Fitting an antibody to a cyanobacterial ParB domain

A histidine sits on a strand at one side of this site, and a helical stretch rich in glutamate and leucine forms the other side. The target is a ParB N-terminal domain-containing protein from Cyanophyceae, and the binder is an antibody Fv. Both the structures and the binding changes described here came from computation, with nothing measured in the lab.

Target: MKLQTKLIAVKRINSSTARSSFSADEIEQVANLIVNAEGIINPIILRQHSLESYEVVDGHFEYHAAVRAKEISLLKGETVQAIILEPENEEILLEQVSILRRILLHHSHLQPHLP

Starting design: VH: EVQLVQSGPELKKPGASVKVSCKASGYTFTKYKINWVRQAPGQGLEWMGWINIGRDKPTYADDFKGRFVFSLDTSVSTAYLQISSLKAEDTAVYYCERYGYPSNWGQGTLVTVSS VL: DIQVTQSPSSLSASVGDRVTITCITSTDEYAILNWYQQKPGKVPKLLISGANFLQPGVPSRFSGSGSGTDFTLTISSLQPEDVATYYCLQHNIGLSTFGQGTKVEIK

The predicted pose of the binder on its target:
């Protein structure tokens, strides 16, 4: 099965984190970018728990920015790009998330050390 | 409707083998995982492992590595649990459960091992 | 190794009482914590997935909370039909473990 990005209604998404865990200025800045682009380039990783509900697995900052984007513009912020973990591919995708997140953290602290 | 129908009860002697079946219907079998769960008489639930059906890949809990084998026949949408070298302590009800949304359980298969 | 400690192992309460069951688990960033109900002589049933997501058809008196290692199942007003054994399950990538169960009775 090919990996697909889907549009998911922000109101159906739940996060275990509070918006206050993130910089209000960065949330506002990215929320305006989401409104202007009518989307986000980093899909939120979701797990479905019911027909009406999804859990954020990775991308909590992106989620809170999407919530703020919906507050700014209901029509332009109604949905957000997401990848839904399926039982068949859950393990492989979570391994990718773990590795990619570690690489990004390393780069955000300047250049990686060459071994 | 989603159904998991398991094979009937088994009475075995120590040292024998048994193969429990779990036939699925009402959904795309290869898109999901099947959990196997044991419950000895009067005891709690015990996770044995699961099989990723689309990838034909079993994963076993430590206590179930060895004599316990998960397998599939996708042509008849059926998962199997085989237990070799049966011991009296293998006496239990064995459940299959569809992992993923929504969850669904088989009715259980009683395996009795006595001399 | 996944270690899951569920408490209490049994409890007895009156109809209408608030019942709380706890589950202490191993930390895992991507783990799922589920709650199951098994009524006497019946197959288990998923009540709550992902710590706090109530499953369709489950009465609203059931709720789940918690994160990290400490999780709680609450029955806000115990009913006669809630007599059952309740289990938590921690699903990690690759491994899972049930708690030992909590038997709930009406006194």
């Amino acid at each position: 099965m090919k990996l697909q990005t889907k549009l998911i209604a922000v109101k159906r998404i739940n996060s275990s984190t509070a918006r206050s865990s993130f910089s209000a200025d960065e949330i506002e800045q990215v929320a305006n970018l989401i409104v202007n682009a009518e989307g986000i380039i980093n899909p939120i990783i979701l797990r479905q728990h019911s027909l009406e509900s999804y859990e954020v697995v990775d991308g909590h900052f992106e989620y809170h920015a999407a919530v703020r984007a919906k507050e700014i513009s209901l029509l332009k912020g109604e949905t957000v790009q997401a990848i839904i973990l399926e039982p068949e591919n859950e393990e492989i995708l979570l391994e990718q998330v773990s590795i990619l997140r570690r690489i990004l953290l390393h780069h955000s602290h300047l250049q990686p050390h060459l071994p | 409707e989603v159904q998991l129908v398991q094979s009937g009860p088994e009475l075995k002697k120590p040292g024998a083998s048994v193969k429990v079946s779990c036939k699925a219907s009402g959904y795309t079998f290869t898109k999901y995982k099947i959990n196997w769960v044991r419950q000895a008489p009067g005891q709690g639930l015990e996770w044995m492992g699961w099989i990723n059906i689309g990838r034909d890949k079993p994963t076993y809990a430590d206590d179930f590595k060895g004599r316990f084998v998960f397998s599939l026949d996708t042509s008849v949408s059926t998962a199997y649990l085989q237990i070799s070298s049966l011991k009296a302590e293998d006496t239990a009800v064995y459940y299959c459960e569809r992992y993923g949304y929504p969850s669904n359980w088989g009715q259980g298969t009683l395996v009795t091992v006595s001399s | 190794d996944i270690q899951v400690t569920q408490s209490p192992s049994s409890l007895s309460a009156s109809v209408g009482d608030r019942v709380t069951i706890t589950c202490i688990t191993s930390t895992d960033e991507y783990a799922i914590l589920n709650w199951y109900q098994q009524k006497p002589g019946k197959v288990p049933k998923l009540l709550i997935s992902g710590a706090n997501f109530l499953q369709p058809g489950v009465p609203s008196r059931f709720s789940g909370s918690g994160s990290g290692t400490d999780f709680t199942l609450t029955i806000s007003s115990l009913q006669p039909e809630d007599v059952a054994t309740y289990y938590c399950l921690q699903h990690n990538i690759g491994l899972s473990t049930f708690g030992q169960g909590t038997k709930v009775e009406i006194k």

Numbering runs sequentially along each chain, without an antibody numbering scheme. Binder residues are labelled VH or VL, and all others belong to the target. In the starting model, His49, that histidine, lay among VH Tyr101, VL Ser49 and VL Phe53. Each round made substitutions in the working design, the best one so far, and was compared with it.

In round 1, the predicted effect of VH Arg55→Ser/VH Tyr101→Val/VL Phe53→His/VL Ile93→Leu on binding was a large reduction. VH Arg55 had hydrogen-bonded to the Glu88 backbone, VL Ile93 had rested against Glu91 and Leu94, and the two aromatic rings had flanked His49. Smaller side chains may have covered too little surface, but the variant had no reliable placement on the target to show this.

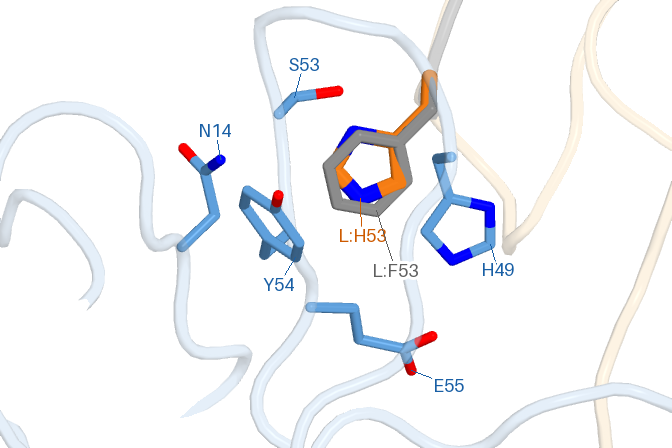
VL Phe53→His laid onto the earlier pose near Asn14, His49 and Glu55, with the old side chain gray, the new one orange and target residues blue. The close-ups each come from a single predicted structure, whose polar contacts are dashed; the text goes by what most predictions agree on, which may be fewer bonds.

Following VL Tyr30→Ala in round 2, predicted binding was sharply reduced. This CDR-L1 tyrosine had lain against Val57 and Leu94 while its backbone hydrogen-bonded to Arg47. Alanine keeps that backbone, so the likelier loss was the ring covering the hydrophobic patch. The model could no longer place the binder with confidence.

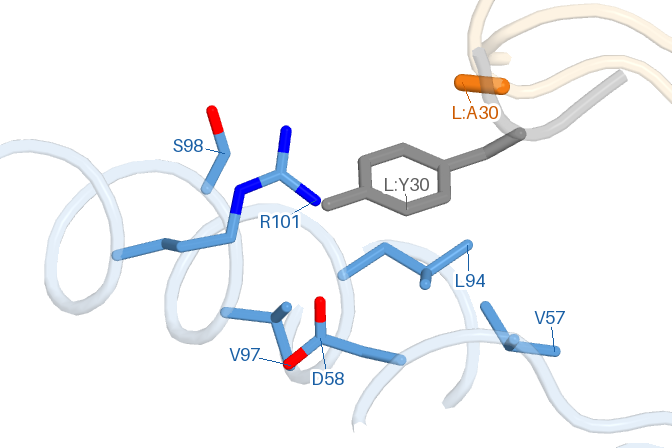
VL Tyr30→Ala laid onto the earlier pose near Val57, Leu94 and Val97.

With VL Tyr30→Lys in round 3, predicted affinity fell steeply, and the binding position was again uncertain. Lysine is long but narrow, a poor substitute for a flat ring over Val57 and Leu94. Its positive charge may also have been unwelcome near the target's Arg101.

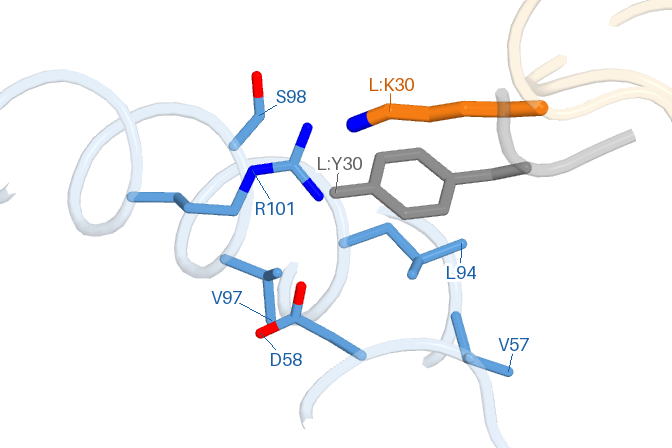
VL Tyr30→Lys laid onto the earlier pose near Val57, Leu94 and Arg101.

In round 4, the computed effect of VH Asn52→Thr/VH Tyr99→Lys/VL Tyr30→Phe/VL Ser49→Thr was a large loss of binding. VH Asn52 had hydrogen-bonded to the Glu88 backbone, VH Tyr99 to Glu90, and the framework residue VL Ser49 to His49. All were changed at once and no dependable pose emerged, so phenylalanine at VL 30 could not be judged separately.

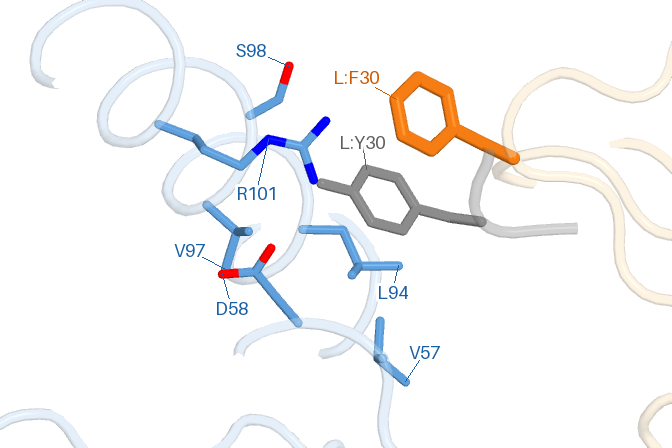
VL Tyr30→Phe laid onto the earlier pose near Val57, Leu94 and Ser98.

Following VH Thr30→Ala/VH Tyr99→Trp/VH Tyr101→Phe/VL Ser49→Gln in round 5, modelled binding was much weaker. VH Thr30 had only grazed Glu88. Both CDR-H3 positions stayed aromatic but lost their hydroxyls, including the likely partner of Glu90, while glutamine added length beside His49. The new pose was too doubtful to tell which mattered.

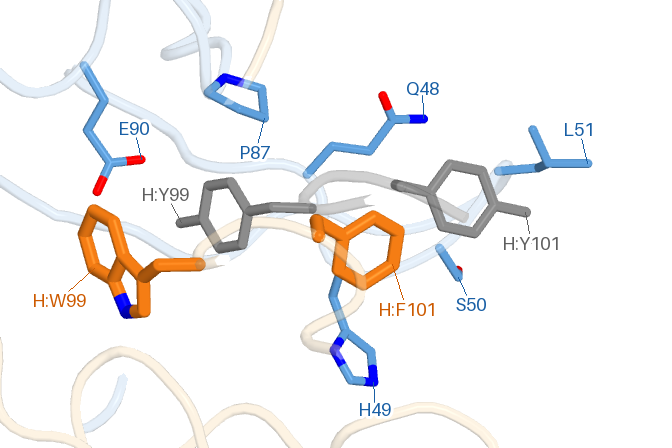
VH Tyr101→Phe and VH Tyr99→Trp with His49, Ser50, Pro87 and Glu90.

With VH Tyr99→Arg/VH Tyr101→Arg/VL Glu29→Gln/VL Tyr30→Ile in round 6, expected affinity dropped a long way. The rings against Pro87, His49 and Leu94 were all removed, as was the charge behind VL Glu29's salt bridge to the target's Arg101. Arginine might in principle pair with Glu90, but the model found no convincing arrangement.

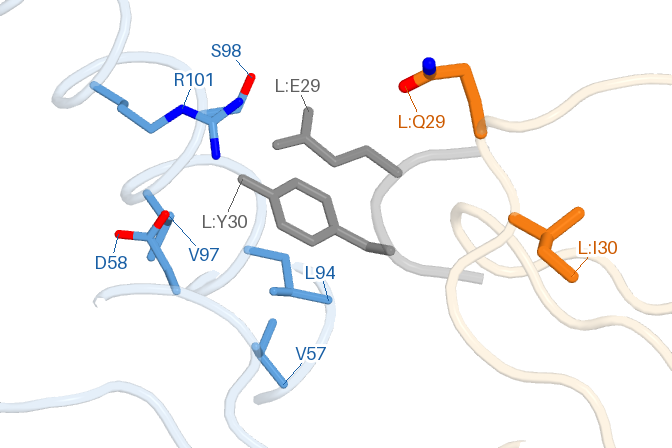
VL Tyr30→Ile and VL Glu29→Gln laid onto the earlier pose near Val57, Leu94 and Arg101.

In round 7, the predicted effect of VH Tyr101→Gly/VL Ser49→Lys/VL Gly50→Leu/VL Ile93→Val was a severe reduction. Around His49, a ring vanished and two small residues became bulky, while valine offered less to Glu91 and Leu94. A gap on one side of the histidine and crowding on the other is plausible, though no trustworthy pose was available to check.

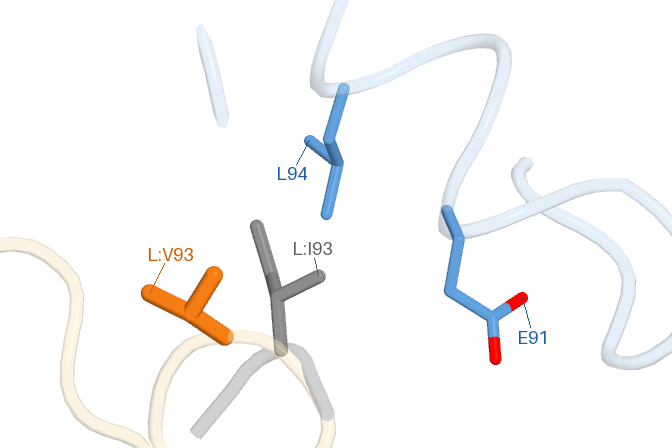
VL Ile93→Val laid onto the earlier pose near Glu91 and Leu94.

Following VH Arg55→Ala in round 8, predicted binding was greatly reduced and the placement became uncertain. This CDR-H2 arginine had reached the Glu88 backbone and leaned on Ile92. As the only substitution, it suggested that a long, positively charged hydrogen-bond donor suits this acidic stretch.

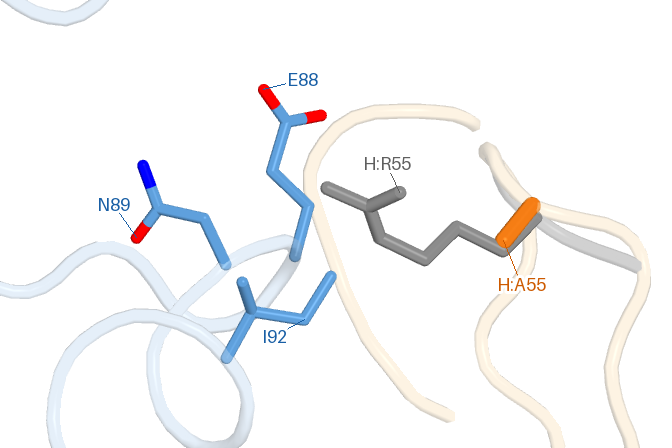
VH Arg55→Ala with Glu88, Asn89 and Ile92.

With VH Tyr32→Arg/VH Gly100→Ile/VH Tyr101→Gly/VL Gln55→Lys in round 9, computed affinity fell heavily. VH Tyr32 had sat against Pro87, which VH Gly100 just brushed, and VL Gln55 had been at the edge of His49. Losing both rings could account for the result, but without a credible pose that remained a guess.

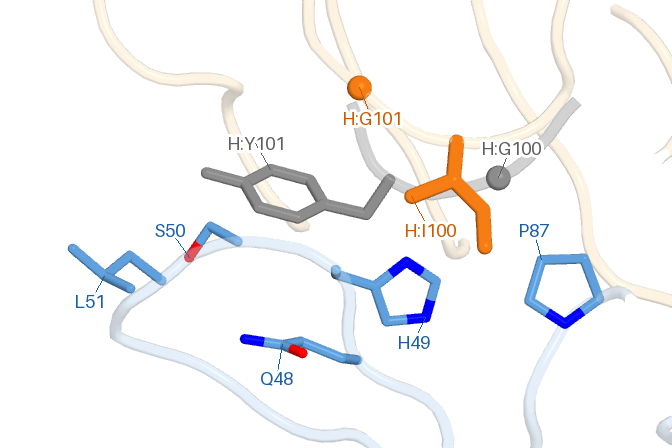
VH Tyr101→Gly and VH Gly100→Ile laid onto the earlier pose near His49, Ser50 and Pro87.

In round 10, the modelled effect of VH Thr30→Val/VH Lys33→Glu/VH Asn52→Leu/VL Phe53→Tyr was a large decline in binding, with no settled pose. VH Lys33 had touched Pro87, and reversing its charge near Glu88, Glu90 and Glu91 may have caused repulsion. Leucine also lacks the polar amide of VH Asn52, and VL 53 acquired a hydroxyl where it had met Asn14 and His49.

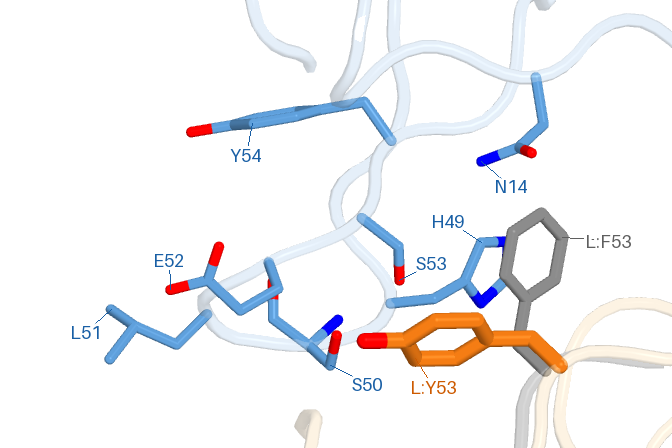
VL Phe53→Tyr laid onto the earlier pose near Asn14, His49 and Ser53.

Following VH Ser103→Tyr in round 11, predicted binding was enhanced, and the variant became the working design. Neither side chain at this CDR-H3 position made steady contact with the target. Elsewhere, VH Arg55 gained a hydrogen bond to Asn89 and VH Tyr101 reached Gln48. The tyrosine may have helped position the loop, but its own contacts did not explain the gain.

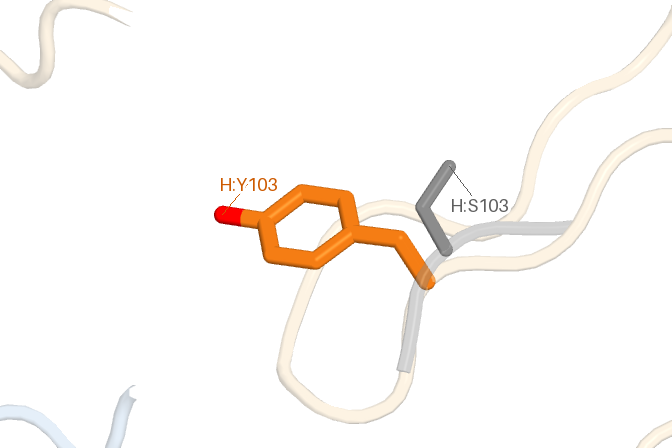
VH Ser103→Tyr, with no target residue close enough to be drawn.

With VH Tyr32→Met/VL Tyr30→Trp/VL Asn52→Lys/VL His91→Tyr in round 12, predicted affinity rose, and all four joined VH Tyr103 in the working design. The tryptophan no longer made the backbone bond to Arg47, but it kept Val57 and Leu94, extended to Val97 and hydrogen-bonded to Ser98. A broad ring with a polar NH seems well matched to a hydrophobic patch bordered by serine.

VH Met32 only skimmed Pro87, VL 52 and VL 91 made no steady target contact before or after, and VL Pro56 came to rest on Ser50. The tryptophan offered the most visible explanation, but it was never tested alone.

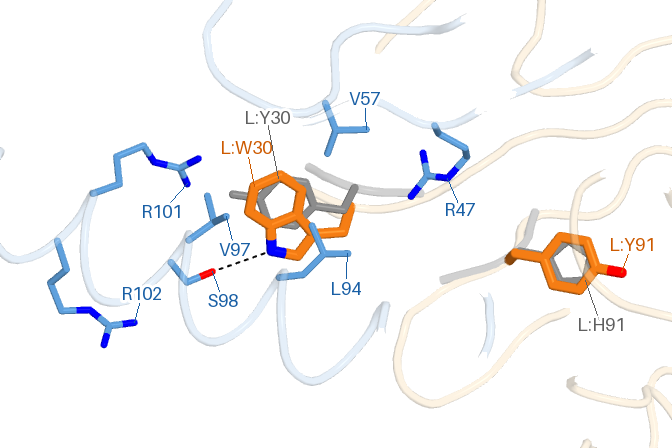
VL Tyr30→Trp and VL His91→Tyr with Arg47, Val57, Leu94, Val97 and Ser98.

In round 13, the predicted effect of VH Asn52→Ser/VH Arg55→Pro/VH Arg98→His/VH Tyr101→Phe was a large reduction. Serine and proline lost hold of the target, giving up their predecessors' hydrogen bonds to the Glu88 backbone. VH Tyr101 had by now been bonding to the Leu51 backbone, and phenylalanine lost both that bond and the contact with His49. VH 98 stayed marginal at Pro87. The missing backbone bonds probably contributed, and fresh contact between VH Lys31 and Glu88 did not make up the loss.

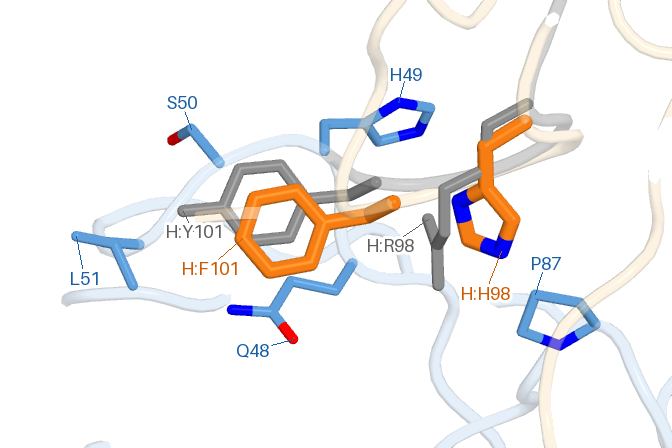
VH Tyr101→Phe and VH Arg98→His with Gln48, Ser50, Leu51 and Pro87.

Following VH Arg98→Lys/VH Gly100→Asp/VH Tyr101→Phe/VL Ile32→Tyr in round 14, computed binding was reduced. Phenylalanine still covered Gln48 through Leu51 but lacked the hydrogen bond, and VL Tyr32 met Arg47 as isoleucine had. VH Lys98 drew away from Pro87 while VH Asp100 moved against it, and the unchanged VH Tyr99 lost both Pro87 and Glu90. The aspartate may have displaced this neighbour, a cost apparently not repaid by a new bond from VH Tyr103 to the His49 backbone.

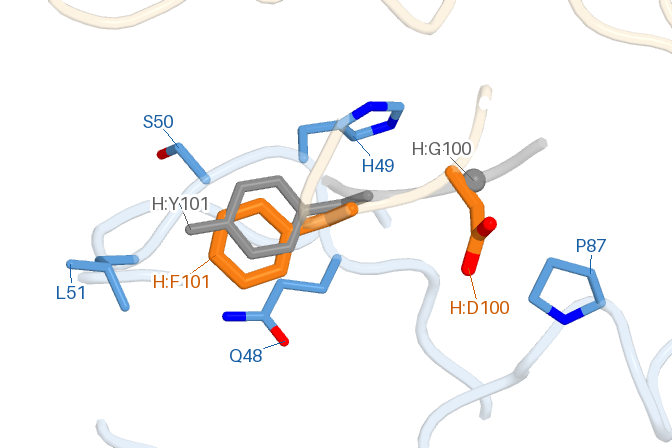
VH Tyr101→Phe and VH Gly100→Asp with Gln48, His49, Leu51 and Pro87.

With VH Tyr101→Ser in round 15, predicted affinity fell sharply. Serine touched His49 and hydrogen-bonded to its backbone, but could not span Gln48, Ser50 and Leu51. VL Gln55 lost its own bond to the His49 backbone, VL Pro56 left Ser50, VH Lys31 left Met1, and VL Glu29 came close to the like-charged Asp58. A hydroxyl without the ring seemed unable to hold this side of the interface together.

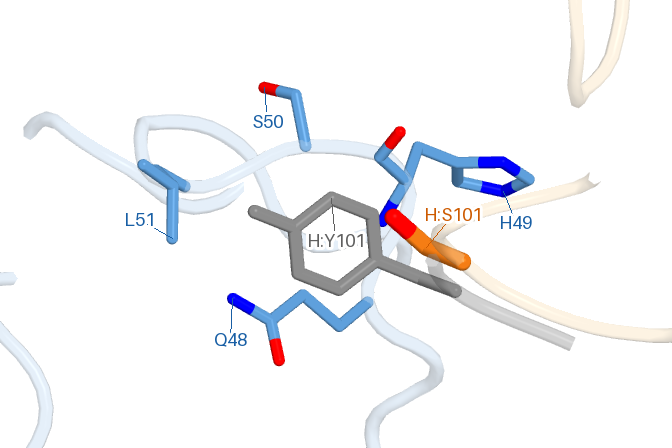
VH Tyr101→Ser with Gln48, His49, Ser50 and Leu51.

In round 16, the expected effect of VH Tyr101→Phe/VL Ser49→Phe/VL Phe53→Tyr/VL Pro56→Arg was a major reduction in binding. VH Phe101 retained only His49 and Ser50. VL Phe49 touched His49 without serine's hydrogen bond, VL Gln55 lost its bond too, and VL Arg56 traded Ser50 for a faint contact with Leu51. VL Tyr53 let go of Asn14 and Ser53. It hydrogen-bonded to Glu55, and VL Lys52 formed a salt bridge there, but these gains apparently could not offset the losses around His49.

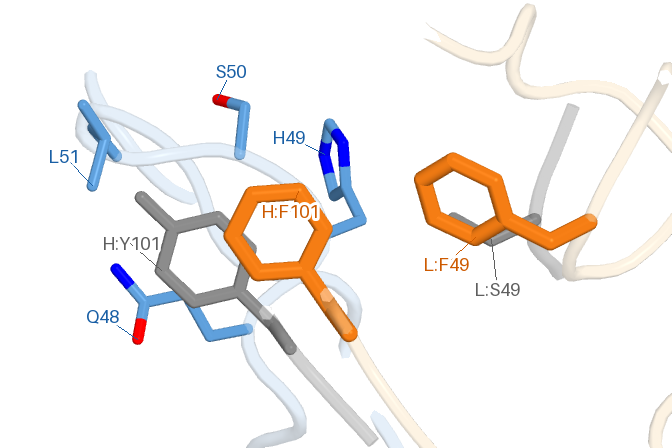
VH Tyr101→Phe and VL Ser49→Phe with Gln48, His49, Ser50 and Leu51.

The best design overall was the one from round 12, carrying VH Tyr32→Met/VH Ser103→Tyr/VL Tyr30→Trp/VL Asn52→Lys/VL His91→Tyr. It was predicted to bind far better than the start, with moderate confidence in the modelled interface.

Final design: VH: EVQLVQSGPELKKPGASVKVSCKASGYTFTKMKINWVRQAPGQGLEWMGWINIGRDKPTYADDFKGRFVFSLDTSVSTAYLQISSLKAEDTAVYYCERYGYPYNWGQGTLVTVSS VL: DIQVTQSPSSLSASVGDRVTITCITSTDEWAILNWYQQKPGKVPKLLISGAKFLQPGVPSRFSGSGSGTDFTLTISSLQPEDVATYYCLQYNIGLSTFGQGTKVEIK

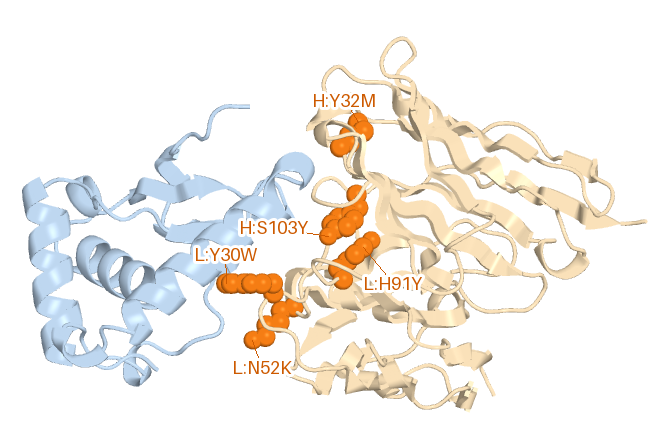
The whole final complex, with the target pale blue, the binder pale orange and side chains that differ from the start as orange spheres.

The predictions favor a large aromatic at VL 30 over Val57, Leu94 and Val97, with tryptophan also able to bond to Ser98. They favor tyrosine at VH 101, its ring spanning Gln48 through Leu51 and its hydroxyl available to the Leu51 backbone, and arginine at VH 55 reaching the Glu88 backbone. Single substitutions support the importance of all three positions, as well as the indirect benefit of tyrosine at VH 103.

With less direct evidence, they favor small, polar VL Ser49, hydrogen-bonding VL Gln55 and aromatic VL Phe53 around His49. Along the acidic stretch, the preferred set is VH Asn52 bonding to Glu88, VH Tyr99 to Glu90, and VH Lys33 forming a salt bridge with Glu91. The changes to avoid, on these predictions, are shrinking VL 30, VH 55 or VH 101, putting lysine at VL 30, and probably also trading hydrogen bonds for bulk beside His49 or adding negative charge near the glutamates.